# Design review: a nanobody against a DUF5625 domain-containing protein

The surface this nanobody covers is a set of strands and neighbouring loops on a DUF5625 domain-containing protein from Pseudomonadota. It presents a mix of charged, polar and nonpolar side chains. All structures and binding effects described here are computed, and none is measured in the laboratory.

Target sequence: MASAVVLLGVAWQLACSDSSQVPEVLASASLPMARAGASARIDFTVTQAHLATRRRLMVALDFPQTQDGKLEDSLLQQDVPVALDVVLVQNGQLIAIPIQDYRALLEPSRGRANSDVVNLHLYGHDGSTSSGVLAGFYPPQAGHYTATVRTIQDQPRFAGIRTTVKIVPFYNTGE

Starting nanobody, 113 residues: DVQLVESGGGLVQPGGSLRLSCAASESIANINSLAWYRQGPGEQRELVAVIFSSGFTAYADSVKGRFTISRDNAKNMVYLLMSNLRPEDTAVYYCNRINADPWGQGTQVTVSS

Backbone model:
């Protein structure tokens, strides 16, 4: 299990022994997952400071941790496909960003990850929130980005569950 | 798996208009984004317009306000309406999904007095 490092001034006052940190969220939007045809548009800015870290970004999908764990277990066994695209506008030009599905995110040598359909995978949890991952990408430049996510299959097991798509840094959680 | 075929190019005078069409071989309803690219003489191919399944569009600055991308999922068509054309819009125009191979033949647009 990876631990976040607390580097904020407030965190300095709290001591490093309890240093769990939520990764910086660049942007988020609601995306109901129960029915096909739902969509979310997520506008976000990548800064020069982020580029300096050389860190990939992840398109995450969070939902409240379920009491019986059945939704989470089902994500290990059943595909939950969504459509995803990311574009950058820079110097008046549009740039399409190659998307890495979960498998390509973990094993980049598995060929090129130019996919507009990805599957949701469980990434982790923190006791109250289950965190999924849809995809990752390398931001090639600072600038303004737009991601669009669309559900393409009914998933009734998500009925009544609030789900949030987030753009966050990708962490290697230990290999 | 989905083939996209461009048409509607031609010779037009500066300030003129053209509508490019892109016919899909199958339903485009499940395709999240569709785009027009262009490649001018001696230039790299560039993305000029994109339309998402949500209906949201984005444009390169060089064409913003002059070009309009649209999609008709019922007809499996993508369109690019080009107005107030300039000589620098001369290019082969391609329709494709974002980040997809292979490319079609494209359709030539030539803007010349």
């Amino acid at each position: 299990m990876a631990s976040a490092v607390v580097l904020l001034g407030v965190a300095w006052q709290l001591a490093c022994s309890d240093s769990s940190q939520v990764p910086e969220v660049l942007a988020s939007a609601s995306l109901p997952m129960a029915r096909a045809g739902a969509s979310a548009r997520i506008d976000f800015t990548v800064t020069q400071a982020h580029l300096a870290t050389r860190r990939r970004l992840m398109v995450a999908l969070d939902f409240p941790q379920t009491q019986d764990g059945k939704l989470e277990d089902s994500l290990l066994q059943q595909d939950v496909p969504v459509a995803l695209d990311v574009v950058l506008v820079q110097n008046g030009q549009l740039i399409a960003i190659p998307i890495q599905d979960y498998r390509a995110l973990l094993e980049p040598s598995r060929g090129r990850a130019n996919s507009d359909v990805v599957n949701l995978h469980l990434y982790g949890h923190d006791g109250s929130t289950s965190s999924g991952v849809l995809a990752g990408f390398y931001p090639p430049q600072a600038g303004h980005y737009t991601a669009t996510v669309r559900t393409i299959q009914d998933q009734p097991r998500f009925a009544g569950i609030r789900t949030t798509v987030k753009i966050v840094p990708f962490y290697n959680t230990g290999e | 798996d989905v083939q996209l075929v461009e048409s509607g190019g031609g010779l037009v005078q500066p300030g003129g208009s053209l509508r490019l069409s892109c016919a899909a071989s199958e339903s485009i309803a499940n395709i999240n984004s569709l785009a027009w690219y262009r490649q001018g003489p001696g230039e790299q191919r560039e993305l000029v317009a994109v339309i998402f399944s949500s209906g949201f569009t984005a444009y390169a600055d060089s064409v913003k306000g002059r070009f309009t991308i649209s999609r008709d999922n019922a007809k499996n068509m993508v369109y690019l309406l080009m107005s107030n054309l300039r000589p620098e819009d001369t290019a082969v125009y391609y329709c494709n999904r974002i980040n997809a191979d292979p490319w079609g033949q494209g359709t030539q647009v030539t803007v010349s007095s």

Numbering is sequential along each chain and follows no antibody scheme. In the starting model, the binder's first binding loop, CDR1, meets target Asp85, Thr148 and Arg150. CDR2 reaches target Arg41, Val87, Leu94 and Arg150, among others, and CDR3 meets target Ala96, Ile97 and Asp116. Each trial is built on and compared with the reference, meaning the best design so far.

## CDR3 and the surroundings of target Asp85

Trial 1. With D101T in place, predicted binding stays about level. Neither aspartate nor threonine makes a lasting target contact at this CDR3 position, so removing the charge appears to matter little here. The starting design remains the reference.

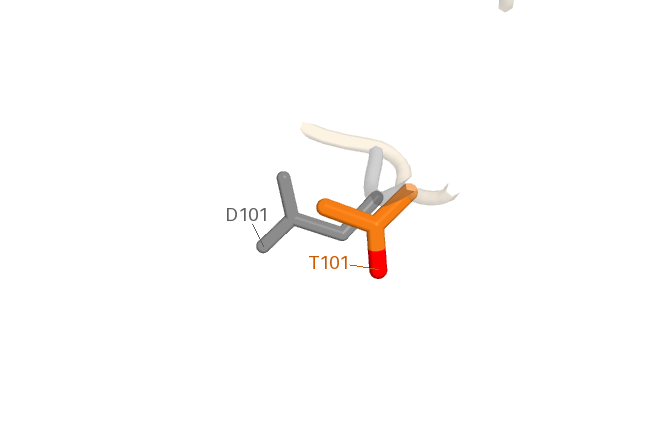
Close-up of D101T, with the old side chain gray and the new one orange; target residues are blue in these views, though none is near enough to appear here. Dashes in these pictures mark polar contacts in a single prediction; the description keeps to bonds found in a majority of the models.

Trial 2. I98D is predicted to render the binder far less sticky toward the target. Binder Ile98 rests against target Ala96, whereas the variant cannot be placed reliably. Aspartate probably suits this spot poorly, since it removes nonpolar surface and brings negative charge near target Asp85 and Asp116.

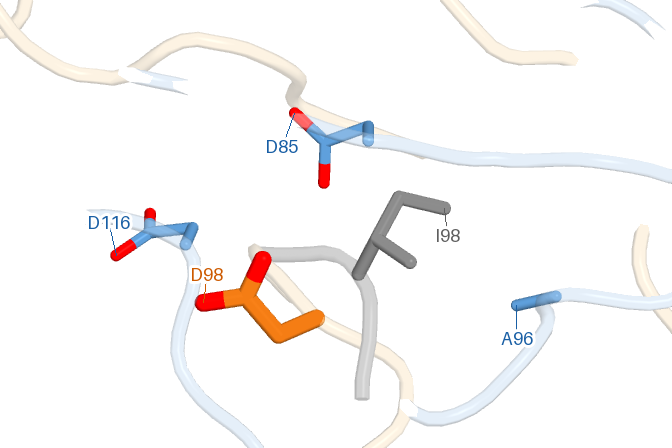
I98D laid onto the reference pose, with target Asp85, Ala96 and Asp116.

Trial 3. Given S33L, the variant is expected to fall far short of the reference in binding. Binder Ser33 sits against target Asp85 and hydrogen-bonds to it, and with leucine no dependable complex emerges. The likely cost is the loss of a small hydroxyl partner, combined with hydrocarbon bulk crowding a carboxylate.

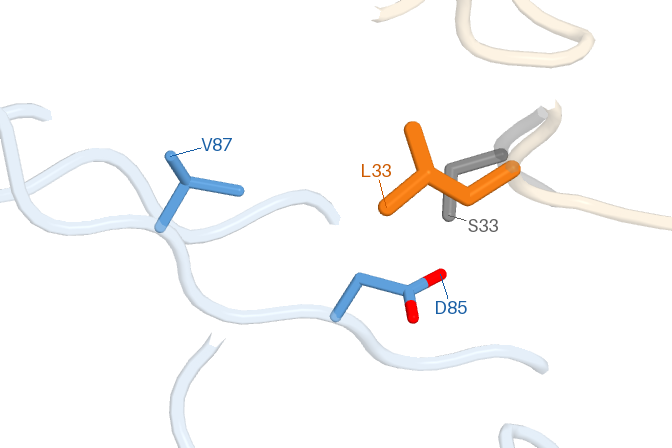
S33L beside target Asp85 and Val87.

Trial 4. I31V, N32G and F56P leave the nanobody a much weaker predicted binder. In the reference, binder Asn32 hydrogen-bonds to target Asp85 and Thr148, binder Phe56 lies against target Arg41 and Thr146, and binder Ile31 only grazes the surface. The variant has no trustworthy placement. Glycine removes the bonding amide and proline constrains the backbone, but their effects cannot be separated.

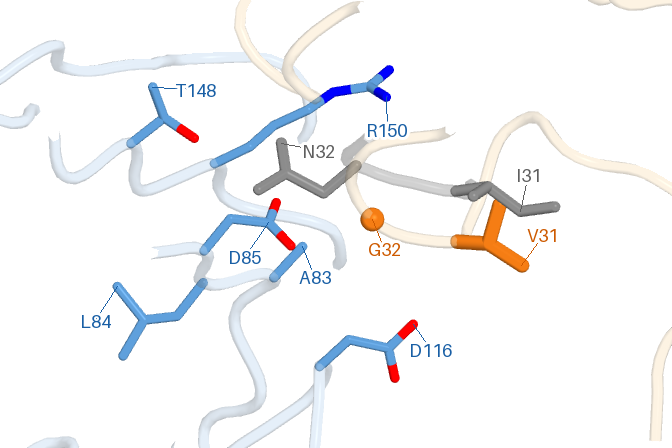
N32G and I31V near target Ala83, Asp85, Asp116, Thr148 and Arg150.

Trial 5. The computed effect of S33H, S53E and F56D is greatly reduced target engagement. They replace the binder's Ser33 hydroxyl at target Asp85, its Ser53 hydroxyl at target Arg150 and its Phe56 ring at target Arg41. Acids might seem natural partners for those arginines, but the variant settles into no reliable arrangement that would show such pairing.

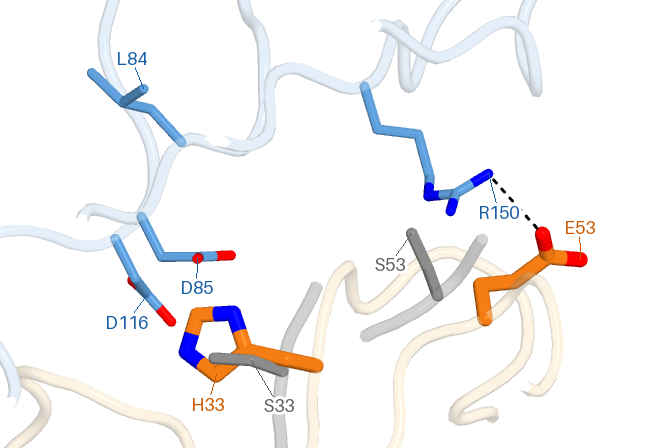
S33H and S53E with target Leu84, Asp85, Asp116 and Arg150.

## CDR2 and CDR3 across the strands and loops

Trial 6. F56Y, A100R and D101T together probably make little difference to modelled binding. Binder Arg100 forms a salt bridge to target Asp116, where alanine has no stable contact. Binder Tyr56 keeps target Arg41 but loses Thr146, and the backbone hydrogen bond from binder Asn30 to target Arg150 disappears. Binder Thr101 stays unengaged. Gains and losses may cancel, and the set is not kept.

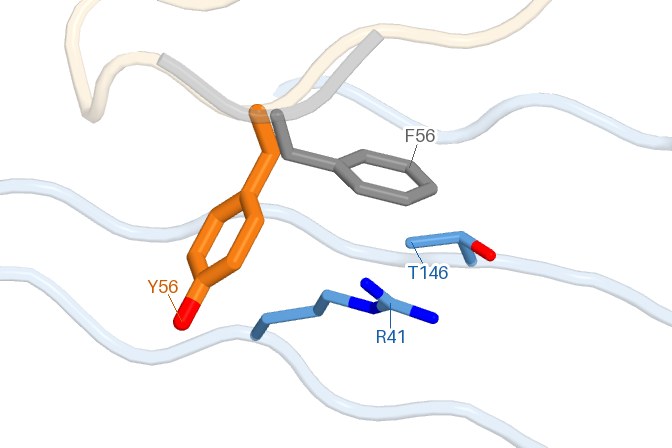
F56Y beside target Arg41 and Thr146.

Trial 7. With S33E, F52Y and N99R in place, predicted binding falls steeply. In the reference, binder Phe52 covers target Asp85, Val87 and Thr148, and binder Asn99 hydrogen-bonds to the backbone of target Ile97. The new complex is too uncertain to read. Repulsion between binder Glu33 and target Asp85 is plausible, though any of the substitutions could contribute.

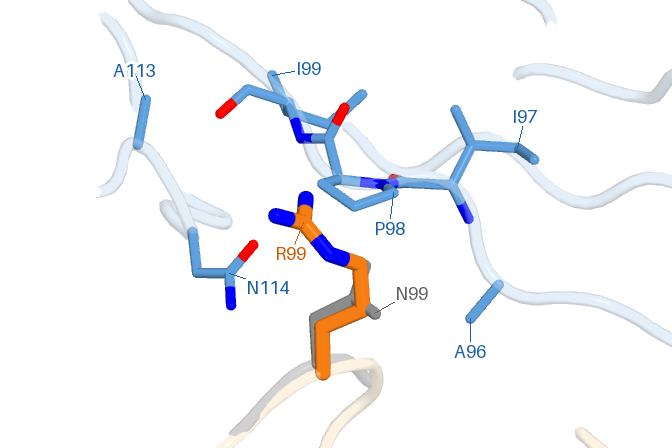
N99R laid onto the reference pose, near target Ala96, Ile97, Pro98 and Asn114.

Trial 8. F52D, S53K and R97D make the binder less sticky in the prediction. It adopts a different pose, with its Asp52 salt-bridged to target Arg150. The former aromatic packing is gone, and binder Lys53 and Asp97 find no steady partners. Each now carries the same charge as that position's former target partner, Arg150 and Asp116 respectively, which may explain their disengagement.

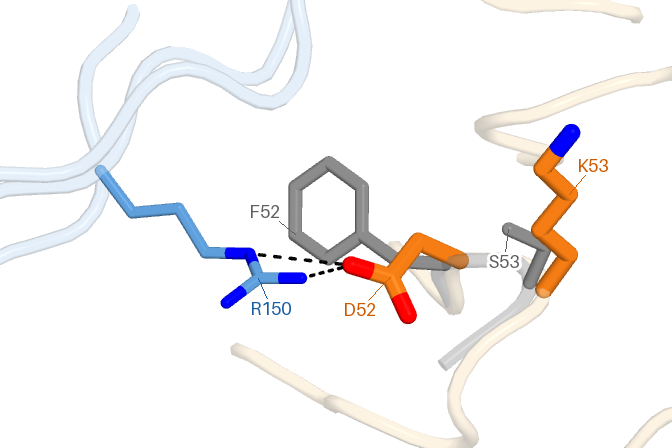
F52D and S53K near target Arg150, with the reference binder laid onto the variant's pose.

Trial 9. Given R97L, the variant is expected to bind less well than the reference. The salt bridge from binder Arg97 to target Asp116 is lost, and leucine supplies no lasting replacement. Binder Asn30 also loses its backbone hydrogen bond to target Arg150. This single substitution suggests that the charge pair is useful in the starting interface.

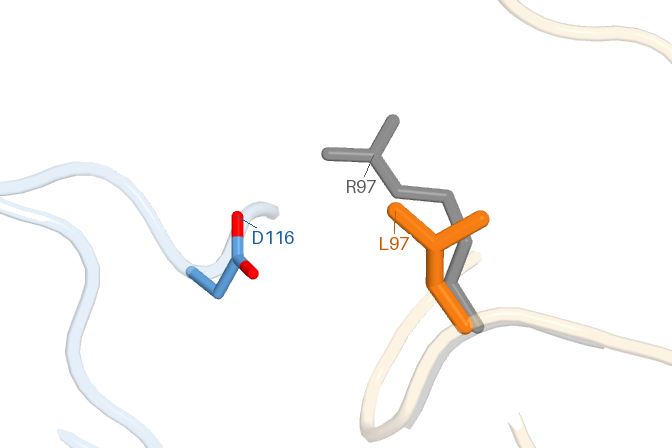
R97L beside target Asp116.

Trial 10. F52M, S53D and Y59F yield a weaker predicted binder. Binder Asp53 turns the hydrogen bond with target Arg150 into a salt bridge, while binder Asn30 loses its bond to that arginine. Binder Met52 retains target Val87 and Thr148 but not Asp85, and binder position 59 only brushes target Leu94 either way. A new charge pair is apparently not enough to offset the other changes.

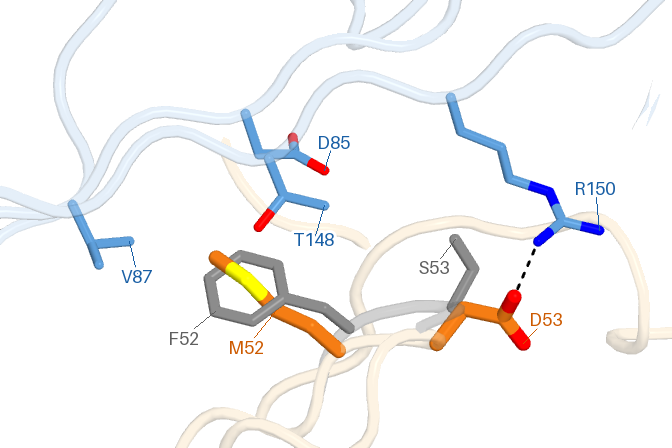
F52M and S53D with target Asp85, Val87, Thr148 and Arg150.

Trial 11. Under A29R, F52Y and I98R, computed target engagement is sharply reduced. Binder Ala29 has only a glancing contact with target Arg150, but binder Phe52 and Ile98 both sit against the strands. No credible bound geometry emerges for the variant. Adding a hydroxyl and a long charged side chain at these packing positions may spoil the fit.

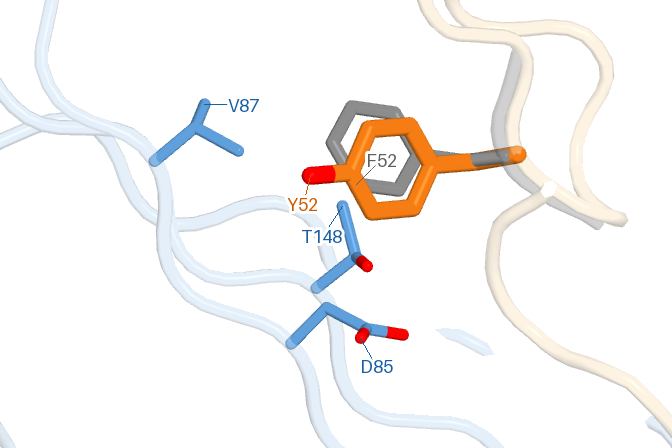
F52Y laid onto the reference pose, with target Asp85, Val87 and Thr148.

Trial 12. F52Y, S54Y and I98F probably impair binding severely, according to the prediction. They add bulk where the reference lies near target Val87, Ser39 and Ala96 respectively, and the variant's position is unresolved. Every variant containing F52Y fares much worse, but it always comes with other substitutions, so the case against tyrosine is circumstantial.

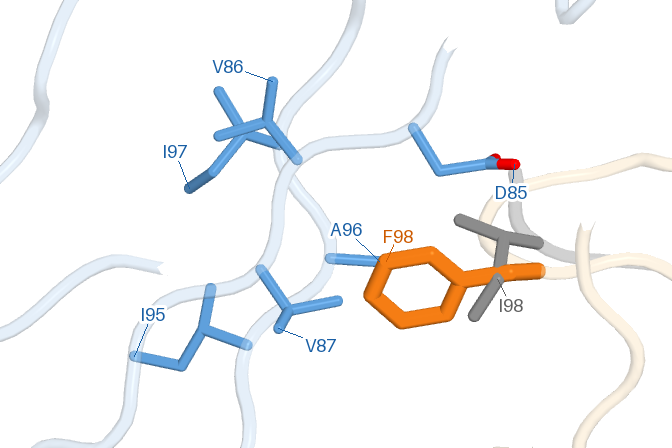
I98F laid onto the reference pose, among target Asp85, Val87, Ala96 and Ile97.

## CDR1 beside target Arg150 and Asp85

Trial 13. With A29W in place, modelled binding holds roughly steady. Where alanine scarcely reaches target Arg150, binder Trp29 leans on it and makes a backbone hydrogen bond to it. Neighbouring binder Asn30 loses its own backbone bond to that arginine, so the change looks like an exchange of contacts. It is not carried forward.

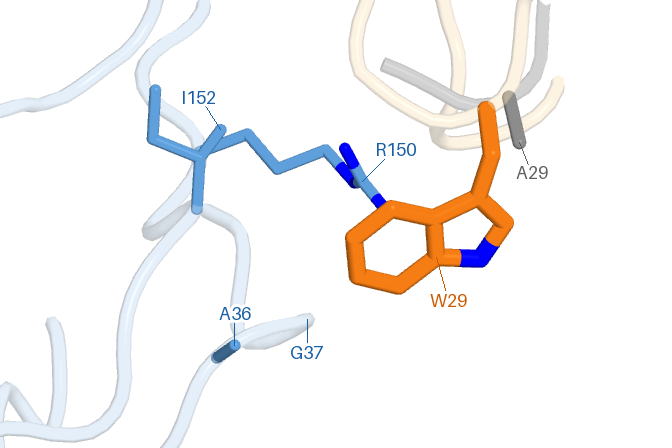
A29W with target Ala36, Gly37, Arg150 and Ile152.

Trial 14. N32L, S33L and S53G are predicted to make the binder much less sticky. They remove the side-chain groups that hydrogen-bond to target Asp85, Thr148 and Arg150, and no reliable complex results. S33L is already very damaging alone, so this says little about the other substitutions. The starting design is still the reference.

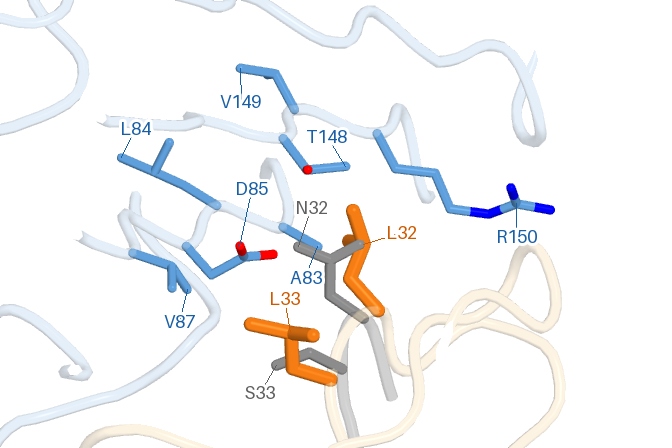
N32L and S33L near target Ala83, Asp85, Val87, Thr148 and Arg150.

## CDR2 facing target Leu94 and Arg41

Trial 15. Given A58L, the variant is expected to surpass the reference in binding by a wide margin. Binder Ala58 touches target Leu94, and the longer leucine reaches target Val87 as well. Binder Phe52 gives up its packing against target Asp85 and Val87, and binder Phe56 leaves target Thr146. Fuller coverage of the nonpolar patch by a branched hydrocarbon probably outweighs those losses. This variant becomes the reference.

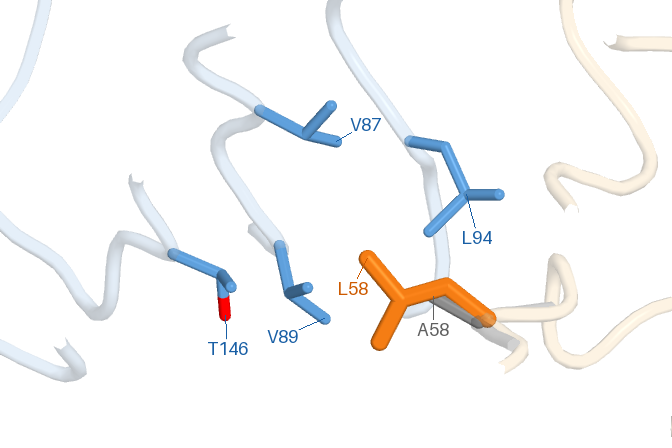
A58L with target Val87, Val89, Leu94 and Thr146.

Trial 16. F56Y, A100R and D101T, now added to A58L, leave an about equally good predicted binder. Binder position 100 goes from skimming target Asn114 to a salt bridge with target Asp116. Binder Tyr56 rests on target Arg41 as phenylalanine does, and binder Thr101 has no steady partner. The contacts do not explain why the added bridge brings no clear gain, and the reference is unchanged.

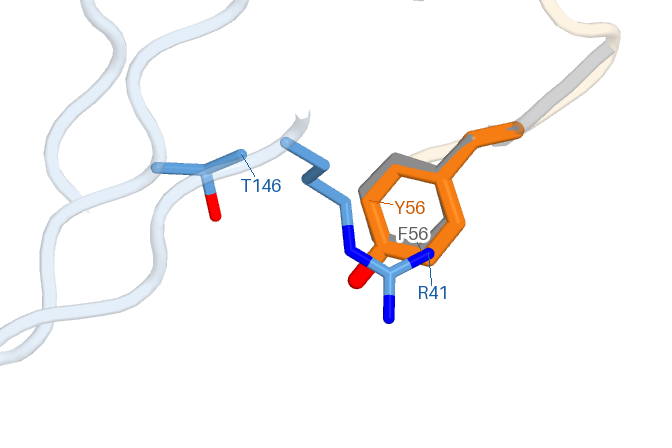
F56Y in the A58L design, beside target Arg41 and Thr146.

## CDR1 and CDR3 near target Ala96 and Asp116

Trial 17. The predicted effect of N30Y, I31N and N99I is a large drop in target engagement. Binder Ile99 lies along target Ala96, Ile97 and Pro98 but lacks asparagine's hydrogen bond to the target backbone. Binder position 30 trades packing against target Ile152 for a backbone bond to target Arg150, while position 31 stays marginal. Binder Asn32 loses its bonds to target Asp85 and the Thr148 backbone, gaining one to target Asp116, and binder Phe52 regains target Val87. The extra packing seems not to repay the disturbed hydrogen bonding, and the set is dropped.

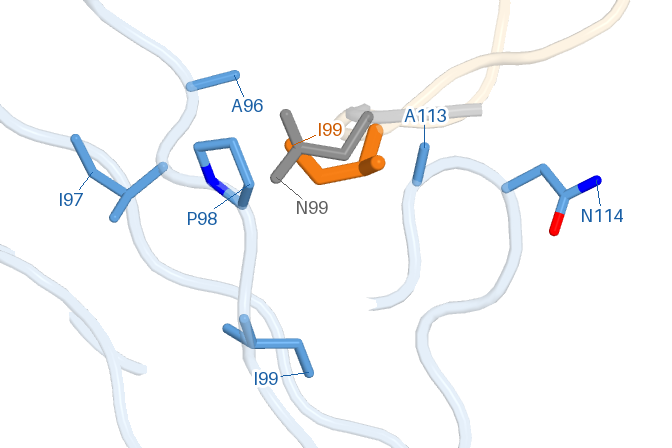
N99I near target Ala96, Ile97, Pro98 and Asn114.

Trial 18. I98L, A100R and D101T probably improve binding, as modelled. Binder Leu98 keeps the contacts that isoleucine now has with target Asp85 and Ala96, and adds Val87. Binder Arg100, replacing a marginal alanine, forms a salt bridge to target Asp85, lies along target Asn114, Ser115 and Asp116, and hydrogen-bonds to the Ser115 backbone. Binder position 101, previously unengaged, now bonds to target Asn114 through backbone and side chain.

Elsewhere, binder Phe52 recovers target Val87 and binder Leu58 reaches target Val89. Binder Ser53 loses its hydrogen bond to target Arg150, and binder Asn99 releases target Ala96 and Ile97. Because A100R and D101T bring no gain alongside F56Y, binder Leu98 may help CDR3 sit differently, but I98L is never tested alone. All three substitutions are carried forward.

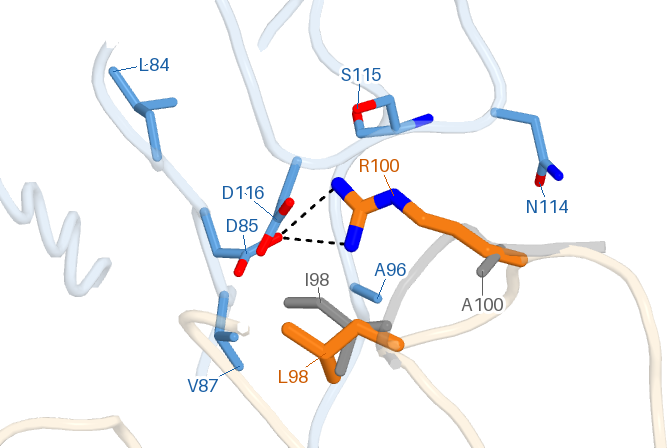
A100R and I98L with target Asp85, Val87, Ala96, Asn114, Ser115 and Asp116.

## The whole interface

The best design overall carries A58L, I98L, A100R and D101T. It is predicted to bind far better than the starting nanobody, and its interface is modelled with confidence.

Final sequence: DVQLVESGGGLVQPGGSLRLSCAASESIANINSLAWYRQGPGEQRELVAVIFSSGFTLYADSVKGRFTISRDNAKNMVYLLMSNLRPEDTAVYYCNRLNRTPWGQGTQVTVSS

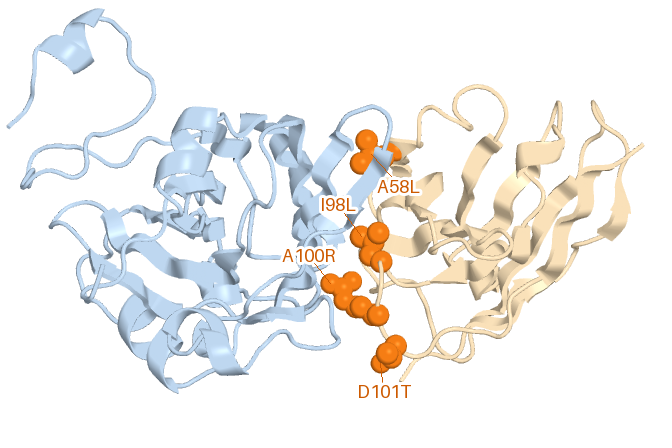
The whole final complex, with the target pale blue, the binder pale orange and the side chains changed by A58L, I98L, A100R and D101T as orange spheres.

The predictions favor aliphatic packing over target Val87, Val89, Leu94 and Ala96. Leucine at binder position 58 is the only gain isolated to one substitution, and binder Leu47, Phe52 and Leu98 share that surface. Around target Asp85 and Thr148, they favor keeping the small hydrogen-bonding side chains of binder Asn32 and Ser33. Along the target loop from Asn114 to Asp116, they favor binder Arg100 and Thr101 in combination with Leu98. Binder Arg97 is prudent to keep, although its salt bridge is not among the final design's main contacts.

The clearest things to avoid are leucine at binder position 33, aspartate at 98 and, in the starting interface, leucine at 97. Combinations that replace binder Asn32, Ser33, Phe52, Ser53 or Asn99 also fare poorly, though individual blame is uncertain. An added salt bridge does not by itself ensure better predicted binding. The favored designs extend nonpolar contact while preserving the hydrogen bonds to target Asp85.